Biochemist: How does a nanobody grip a surface where acidic and basic side chains sit beside aromatic rings on strands, next to a loop offering mostly small side chains and backbone? That is the problem at this site on mannose-1-phosphate guanylyltransferase (GDP) from Halobacteria.

The target sequence is: MTHVPITELLEELEATDAHHREALETESMTVEVGRYPSASAAPKNPHNEDELYYVLSGRGKLRVGDETHDIEGGDLVYVEPEMEHDFFAIEEEITVLIVFGSAVDPTSYGIRESAEHTSE

The starting nanobody is: DVQLVESGGGLVQPGGSLRLSCAASGDTSGLRYMGWYRQAPGKQRELVATIFSDGDAYYADSVKGRFTISRDNAKNTVYLQMNSLRPEDTAVYYCNAVVAVHDRFPEDYWGQGTLVTVSS

Backbone model:
Amino acid sequence: MTHVPITELLEELEATDAHHREALETESMTVEVGRYPSASAAPKNPHNEDELYYVLSGRGKLRVGDETHDIEGGDLVYVEPEMEHDFFAIEEEITVLIVFGSAVDPTSYGIRESAEHTSE
Amino acid sequence: DVQLVESGGGLVQPGGSLRLSCAASGDTSGLRYMGWYRQAPGKQRELVATIFSDGDAYYADSVKGRFTISRDNAKNTVYLQMNSLRPEDTAVYYCNAVVAVHDRFPEDYWGQGTLVTVSS
């Protein structure tokens, strides 16, 4: 895996009016960029991976479980596996870096073998 | 598919009240939340209020304390009680419903809009 120009991926999302584009994928993580236009709803289905959002730009709200957070550029949000979460009340188009972690147990010392994993 | 049927719009004097209704029908399994947006002439569409399936609600600052969103889960119907109406509340009001599906992009549905006019 190598350098990924996130700005170019975001430009592609805008040009195609798409919500997500994969930036890179490894055995243990998937990285995407996301774009959620203003005055729209962007609900997210639960996933079995750990999920991080780093907000690149924009303003709105993100509900995680029963908690609501005002979000803006520079914010980091962690979403536990299987948690409902929804972007809503999007006042300014939100762009995010999204990282999914592997659902498979990592190996962390010499008595366990690393396992190959795929993300969905 | 989900169909949204809106009602309750009309002409009202400043300080008056209206109650909007939005009934969701069709395949409403997985309904995550419903809400109201509005669009005044020459302005962008903006969120007015959102209600989640557990009854938690959020309001735009401009309507907080004057508008109340509520939900009848048995009928999949959402209401917007609008009190202390002002001329700046004049807009087409749109119902929105968001339904979770088995992918990353839940579907959102919109009504055709109902006009609310606040003037003497």
């Amino acid at each position: 895996m190598t350098h990924v120009p996130i700005t170019e991926l975001l430009e592609e999302l805008e040009a195609t009016d798409a919500h997500h584009r994969e930036a890179l994928e490894t055995e243990s993580m998937t990285v995407e960029v996301g774009r959620y236009p203003s005055a729209s709803a962007a609900p997210k289905n639960p996933h079995n991976e750990d999920e991080l959002y780093y907000v690149l730009s924009g303003r709105g709200k993100l509900r995680v479980g029963d908690e609501t957070h005002d979000i803006e550029g520079g914010d980091l949000v962690y979403v536990e596996p299987e948690m409902e979460h929804d972007f809503f009340a999007i006042e300014e188009e939100i762009t995010v870096l999204i990282v999914f972690g592997s659902a498979v147990d990592p190996t962390s010392y010499g008595i366990r073998e690393s396992a190959e994993h795929t993300s969905e | 598919d989900v169909q949204l049927v809106e009602s309750g719009g009309g002409l009202v004097q400043p300080g008056g009240s209206l109650r909007l209704s939005c009934a969701a029908s069709g395949d409403t399994s997985g309904l995550r939340y419903m809400g109201w947006y509005r669009q005044a002439p020459g302005k962008q569409r903006e969120l007015v209020a959102t209600i989640f399936s557990d009854g938690d609600a959020y309001y735009a600052d401009s309507v907080k304390g004057r508008f109340t969103i509520s939900r009848d889960n048995a009928k999949n119907t959402v209401y917007l009680q609008m009190n202390s109406l002002r001329p700046e509340d004049t807009a087409v009001y749109y119902c929105n419903a968001v339904v979770a599906v088995h992918d990353r992009f839940p579907e959102d549905y919109w009504g055709q809009g109902t006009l609310v006019t606040v003037s003497s």

Structural biologist: Every structure and outcome here is computed, and none is measured. In the starting model, the binder's CDR1 and CDR2 loops cover the target's Arg63, Glu84, Asp86 and Phe88, while CDR3 lies along its Pro43 loop. Each variant edits the best binder so far, the incumbent.

Biochemist: What does Leu31Ile + His102Thr do?

Structural biologist: Neither Leu31 in CDR1 nor His102 in CDR3 has a lasting target contact. Predicted affinity is essentially unchanged, so the incumbent stays. Thr102 only grazes target Asn45. Binder Val98 gains contact with target Ala41, while binder Asp103 loses its backbone hydrogen bond to Asn45, perhaps an even trade.

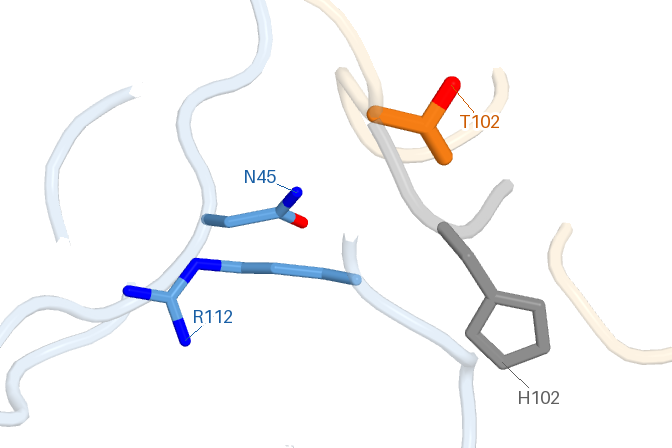
His102Thr is shown with the old side chain gray, the new one orange, and target Asn45 and Arg112 blue. In every panel, a dashed line is a polar contact in that particular model; a bond that most other predictions lack is treated as absent in the text.

Biochemist: And Arg32Tyr + Tyr58Thr?

Structural biologist: Arg32 in CDR1 forms salt bridges with target Glu84 and Asp86, and Tyr58 in CDR2 rests against target Phe88. The variant comes out behind in the prediction. It has no reliable pose, so lost charge pairing and lost aromatic contact are only possible explanations.

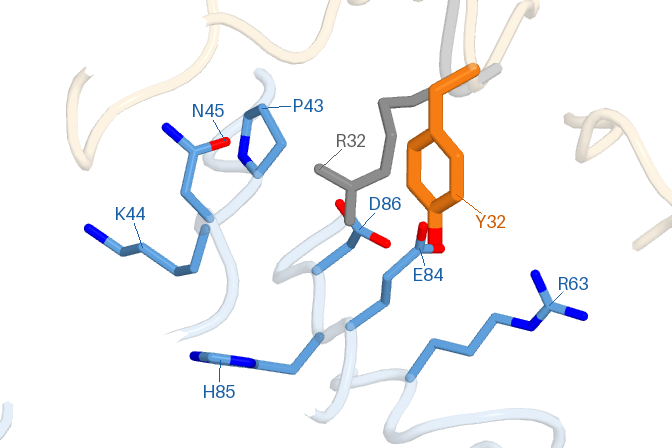
Arg32Tyr is laid onto the earlier pose, near target Pro43, Glu84 and Asp86.

Biochemist: What about Asp54Phe + Asp56Glu?

Structural biologist: Both CDR2 aspartates pair with target Arg63. Predicted binding is weaker, and the binder's placement is uncertain. Phenylalanine cannot form a salt bridge and glutamate carries its charge farther out, so either might disturb that pairing.

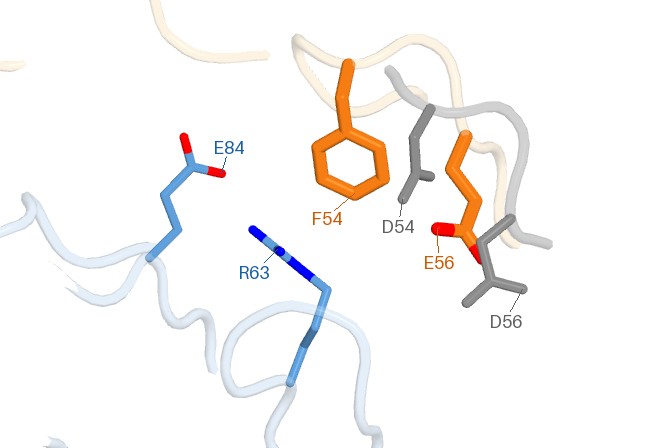
Asp54Phe + Asp56Glu is shown with target Arg63 and Glu84.

Biochemist: How does Asp56Val + Ala100Tyr fare?

Structural biologist: Asp56 has that salt bridge to target Arg63, while Ala100 in CDR3 just brushes target Asn45. The calculation favors this variant, which becomes the incumbent. Val56 lies against target Asp66, and Tyr100 meets target Pro43 and hydrogen-bonds to its backbone.

The pose shifts, bringing binder Tyr33 and Thr50 onto target Phe88 and letting binder Tyr58 hydrogen-bond to target Lys61. CDR3 gives up its backbone bonds to target Asn45 and its Val98 contact with target Pro43. Removing an acid near Asp66 may help, as may the added ring, but their effects cannot be separated.

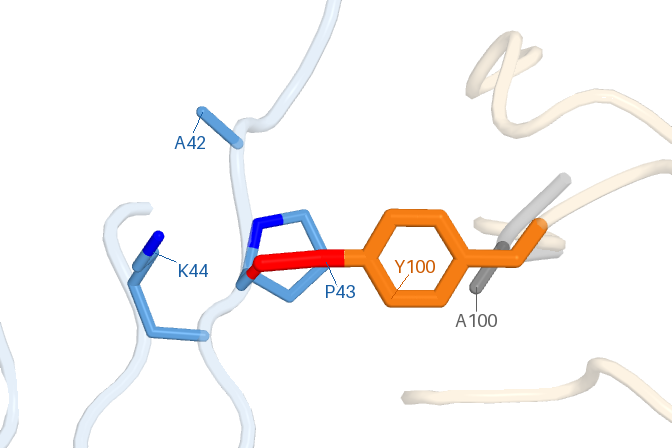
Ala100Tyr is shown near target Ala42, Pro43 and Lys44, with the old binder laid onto the new pose.

Biochemist: What happens with Phe52Leu + Asp108Leu?

Structural biologist: Phe52 in CDR2 sits against target Arg63, Asp86 and Phe88, and Asp108 in CDR3 contacts target Ala39. Predicted affinity decreases sharply, and no dependable pose emerges. Leucine may be a poor substitute for the broad, flat ring at 52, though losing polarity at 108 could also matter.

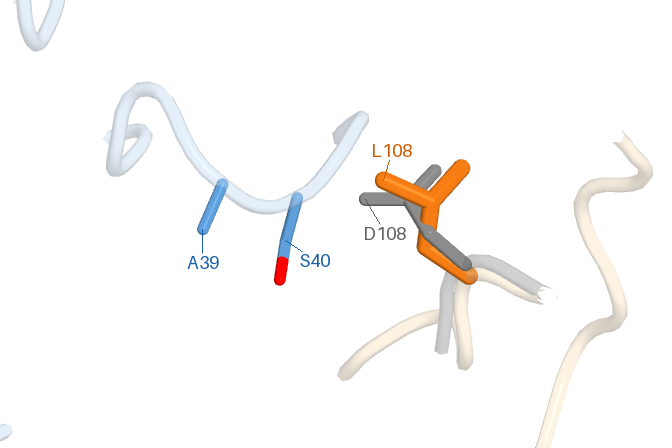
Asp108Leu is laid onto the earlier pose, beside target Ala39 and Ser40.

Biochemist: And Val56Ile + Pro106Gln?

Structural biologist: Val56 touches target Asp66, and Pro106 in CDR3 skims target Ser40 and Ala41. The prediction is about level, so neither edit is kept. Ile56 preserves the valine's contact. Gln106 hydrogen-bonds to the backbone of target Ala39 and settles against Ser40, pairing backbone to backbone. New hydrogen bonds need not pay, possibly because they replace bonds to water.

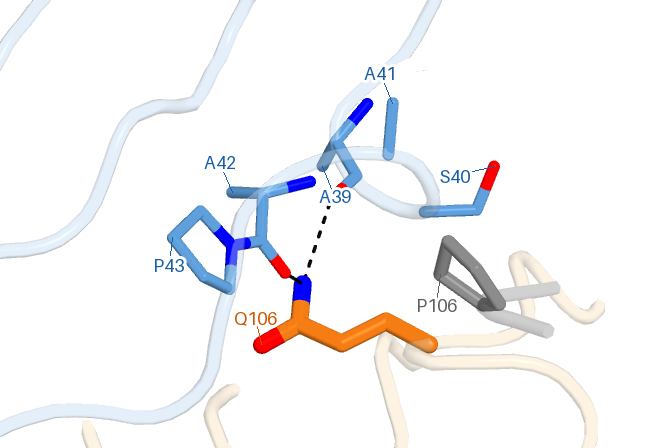
Pro106Gln is shown along target Ala39 through Pro43.

Biochemist: What comes of Arg32Pro + Phe52Leu?

Structural biologist: Arg32 leans on target Pro43 and pairs with Glu84 and Asp86, while Phe52 spans target Arg63, Asp86 and Phe88. This variant is strongly disfavored by the calculation and cannot be placed with confidence. Proline removes a charge and constrains the backbone, but Phe52Leu also appears in an earlier large loss, so either could be responsible.

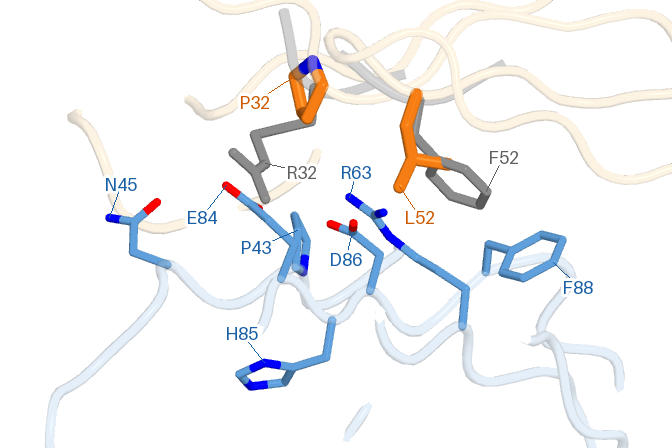
Arg32Pro + Phe52Leu is laid onto the earlier pose, near target Pro43, Arg63, Glu84, Asp86 and Phe88.

Biochemist: How about Tyr58Thr + Tyr100Phe?

Structural biologist: Tyr58 lies against target Lys61, Thr68 and Phe88, hydrogen-bonding to the lysine. Tyr100 contacts target Pro43 and bonds to its backbone. Predicted binding is much weaker, with no trustworthy pose. The ring at 58 and the hydroxyl at 100 vanish together, and either loss might be costly.

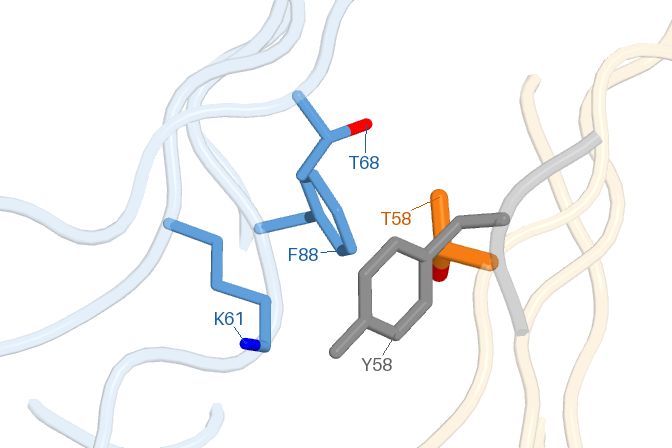
Tyr58Thr is shown with target Lys61, Thr68 and Phe88.

Biochemist: What does Arg32Tyr + Thr50Leu give?

Structural biologist: Arg32 engages target Pro43, Glu84 and Asp86, and Thr50 in CDR2 touches target Phe88. The pair is expected to reduce affinity greatly. The geometry is unresolved, but tyrosine forfeits the positive charge, and leucine might crowd Phe88.

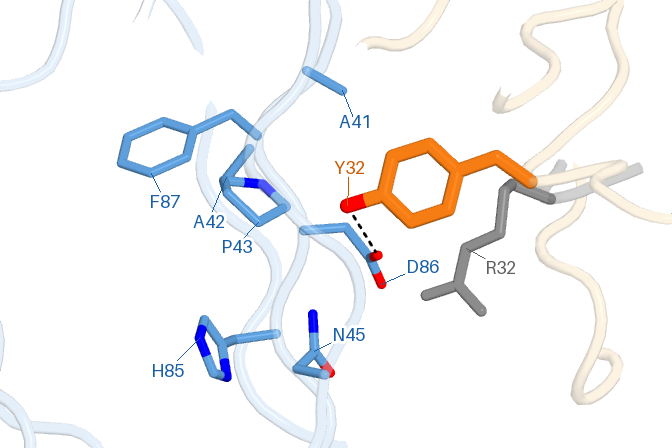
Arg32Tyr is shown near target Pro43, Asn45, Asp86 and Phe87.

Biochemist: And Tyr33Phe + Tyr100Ala?

Structural biologist: Tyr33 in CDR1 contacts target Ala41 and Phe88 and hydrogen-bonds to the backbone of Phe87. Tyr100 has its contact and backbone bond with target Pro43. Predicted affinity decreases. In a shifted pose, Phe33 meets target Ala41, Pro43 and Asp86, and Ala100 still touches Pro43. The replaced tyrosines' hydrogen bonds are gone, as is binder Tyr58's to target Lys61, suggesting that such bonds help set the binder's position.

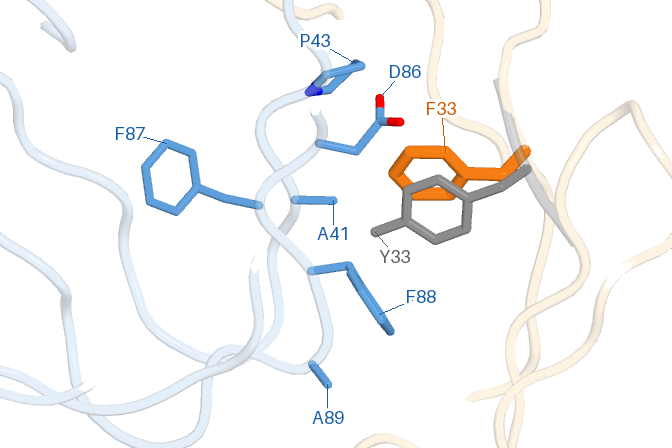
Tyr33Phe is shown with target Ala41, Pro43, Asp86, Phe87 and Phe88.

Biochemist: What about Phe105Leu + Pro106Gly?

Structural biologist: In CDR3, Phe105 now has no persistent partner, and Pro106 only skims target Ser40 and Ala41. The variant comes out ahead in the prediction and is the new incumbent. Leu105 nestles against target His19 and Tyr36, and Gly106 makes a backbone-to-backbone hydrogen bond with target Ala41. Binder Val98 regains target Pro43, and binder Arg104 reaches target His20 and pairs with Glu32. Glycine offers flexibility and a backbone NH that proline lacks, which may help the loop settle, though leucine's fit could matter as much.

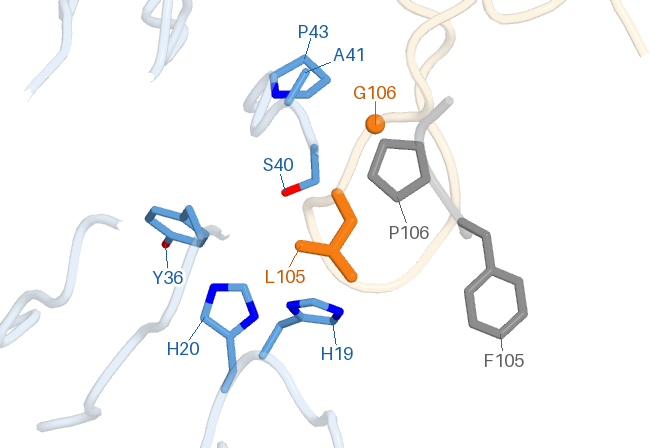
Phe105Leu + Pro106Gly is shown with target His19, Tyr36, Ser40 and Ala41.

Biochemist: How does Val56Lys + Asp103Ser compare?

Structural biologist: Val56 rests on target Asp66, and Asp103 in CDR3 hardly reaches target His20. The calculation heavily disfavors the pair and yields no clear pose. Lysine might seem suited to Asp66, but target Arg63 is also close and could repel it. The serine's share is unknown.

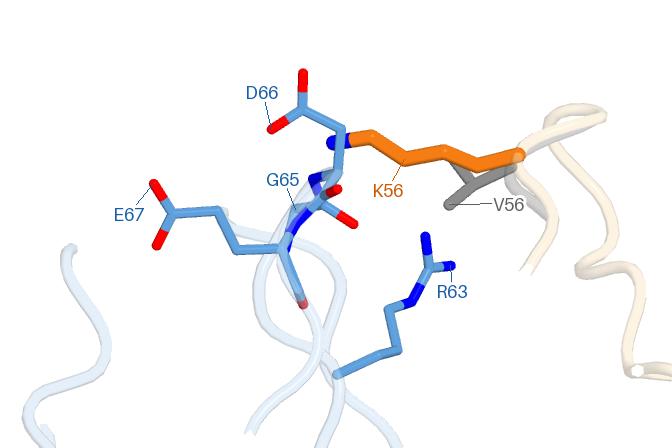
Val56Lys is laid onto the earlier pose, near target Arg63, Gly65, Asp66 and Glu67.

Biochemist: And Phe52Tyr + Tyr58His?

Structural biologist: Both old rings touch target Phe88, with Phe52 also against target Arg63 and Asp86, and Tyr58 against target Lys61 and Thr68. Predicted binding is far weaker, and the new contacts cannot be established. Aromatic character alone seems insufficient: an added hydroxyl may not fit at 52, or the smaller histidine may fall short at 58.

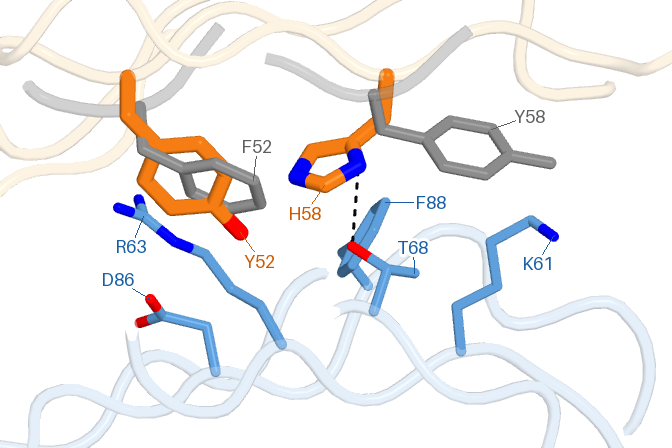
Phe52Tyr + Tyr58His is shown with target Lys61, Arg63, Thr68, Asp86 and Phe88.

Biochemist: What follows from Leu31Ile + Asp108Gln?

Structural biologist: Leu31 has no stable target contact, and Asp108 only brushes target Ala39, Ser40 and Ala41. Predicted affinity increases greatly, making this the incumbent. Ile31 also lacks a steady partner, while Gln108 hydrogen-bonds to the backbone of target Ala39 and lies against Ala41. Binder Val56, Tyr100 and Leu105 gain target Arg63, Lys44 and Pro37 respectively, though binder Arg104 loses target His20 and Glu32.

An amide can donate a hydrogen bond to a backbone carbonyl, which a carboxylate cannot. That is a plausible reason, especially as Leu31Ile appears earlier in a neutral pair, but neither edit is tested alone.

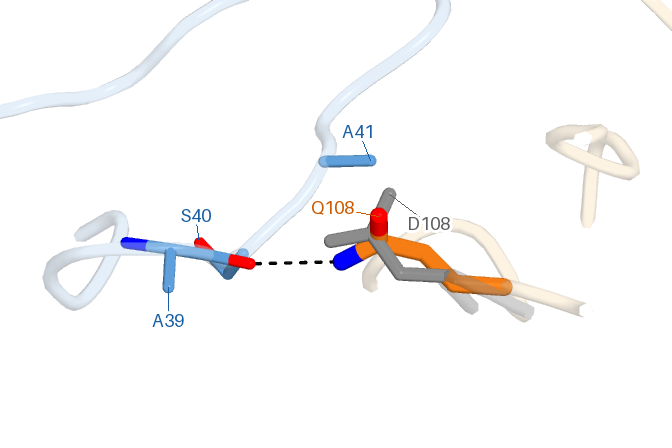
Asp108Gln is shown beside target Ala39, Ser40 and Ala41.

Biochemist: What does Arg32Asn + Asp54Met do?

Structural biologist: Arg32 now touches target Pro43 and hydrogen-bonds to the backbone of Lys44. Asp54 pairs with target Arg63 but sits near the like-charged Glu84. These edits are expected to reduce affinity. Asn32 keeps Pro43 and bonds to target Asp86, while Met54 merely grazes Glu84. Binder Ser53 gains a hydrogen bond to Glu84, but binder Thr50 and Val56 lose target Phe88 and Arg63 respectively. Giving up the charges may cost more than easing the repulsion returns.

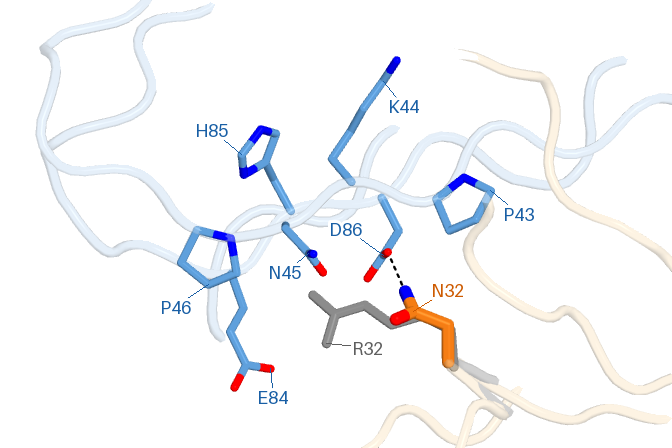
Arg32Asn is shown with target Pro43, Lys44, Glu84 and Asp86.

Biochemist: And Arg32Lys + Val56Ile?

Structural biologist: Arg32 holds target Pro43 and Lys44, and Val56 lies against target Arg63 and Asp66. Predicted binding is about the same, so the incumbent remains. Both replacements preserve those contacts, and Lys32 adds salt bridges to target Glu84 and Asp86 without evident benefit. These positions seem to tolerate close chemical relatives.

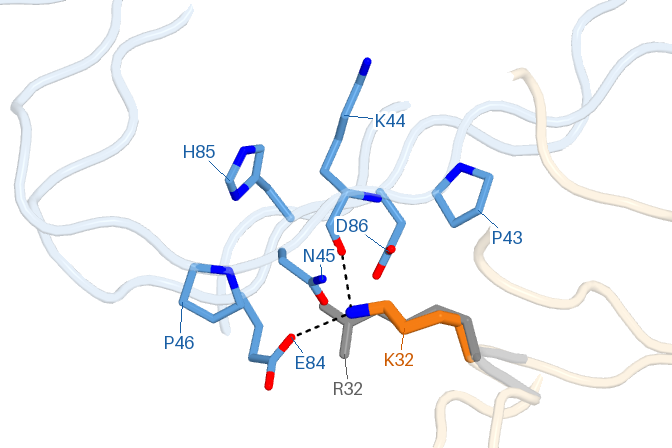
Arg32Lys is shown with target Pro43, Lys44, Glu84 and Asp86.

Biochemist: How does Phe52Ile + Val56Asp fare?

Structural biologist: Phe52 covers target Arg63, Asp86 and Phe88, and Val56 meets target Arg63 and Asp66. The variant falls far behind in the prediction. Ile52 retains only Arg63, and Asp56 puts negative charge beside Asp66. The pose shifts, and despite new contacts elsewhere, binder Leu47 and Thr50 leave target Phe88, while binder Tyr33 loses its bond to target Phe87. Lost ring contact and charge repulsion may both contribute.

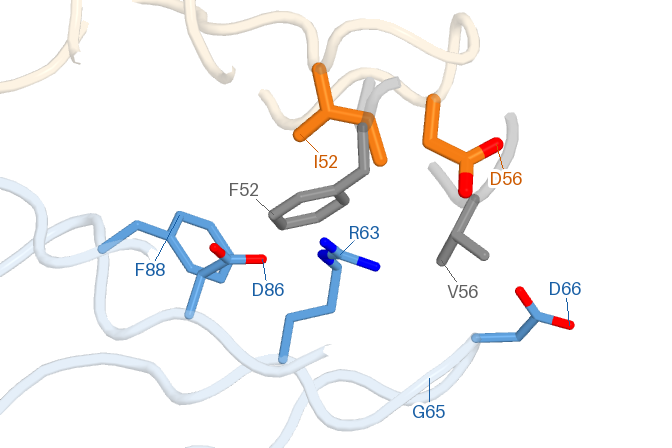
Phe52Ile + Val56Asp is shown with target Arg63, Asp66, Asp86 and Phe88.

Biochemist: What about Asp54Ser + Tyr58Phe?

Structural biologist: Asp54 has its salt bridge to target Arg63, and Tyr58 contacts target Lys61, Thr68 and Phe88, hydrogen-bonding to the lysine. The calculation disfavors the variant. Ser54 hydrogen-bonds to Arg63, and Phe58 keeps the ring contacts without the bond to Lys61. Binder Thr50 also loses target Phe88. The charge at 54, the hydroxyl at 58, or both appear useful.

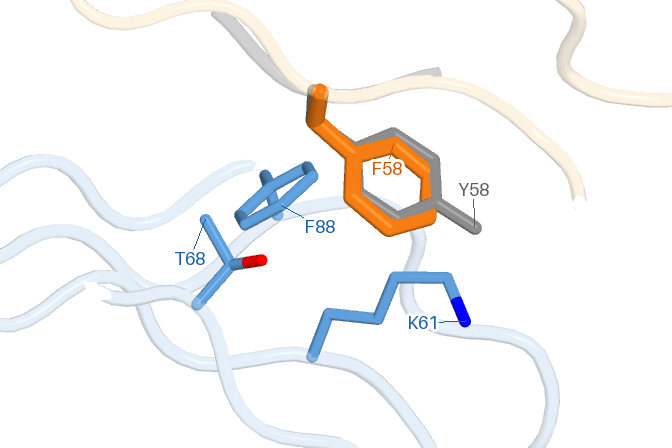
Tyr58Phe is shown with target Lys61, Thr68 and Phe88.

Biochemist: Which design is best overall?

Structural biologist: It carries Leu31Ile + Asp56Val + Ala100Tyr + Phe105Leu + Pro106Gly + Asp108Gln. Its predicted binding is far stronger than the starting design's, and its interface is confidently modelled.

Its sequence is: DVQLVESGGGLVQPGGSLRLSCAASGDTSGIRYMGWYRQAPGKQRELVATIFSDGVAYYADSVKGRFTISRDNAKNTVYLQMNSLRPEDTAVYYCNAVVYVHDRLGEQYWGQGTLVTVSS

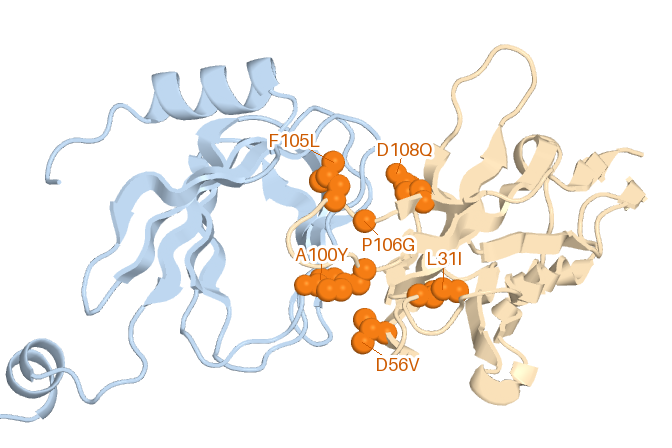
The whole final complex is shown with the target pale blue, the binder pale orange, and side chains that differ from the start as orange spheres.

Biochemist: So what does this target want from a binder?

Structural biologist: Since the edits come in pairs, preferences at single positions are inferences. The predictions favor binder Tyr33, Phe52 and Tyr58 around target Phe88, supported by binder Leu47 and Thr50, with the tyrosines hydrogen-bonding to the target's Phe87 backbone and Lys61. Nearby, they favor arginine or lysine at 32, aspartate at 54 facing target Arg63, and uncharged valine or isoleucine at 56, between target Arg63 and Asp66.

In CDR3, they favor Val98 and Tyr100 against target Pro43, Leu105 against target His19 and Tyr36, and Gly106 and Gln108 bonding to the target loop's backbone. They disfavor variants that alter those aromatic residues, remove the charge at 32 or 54, or put either charge at 56.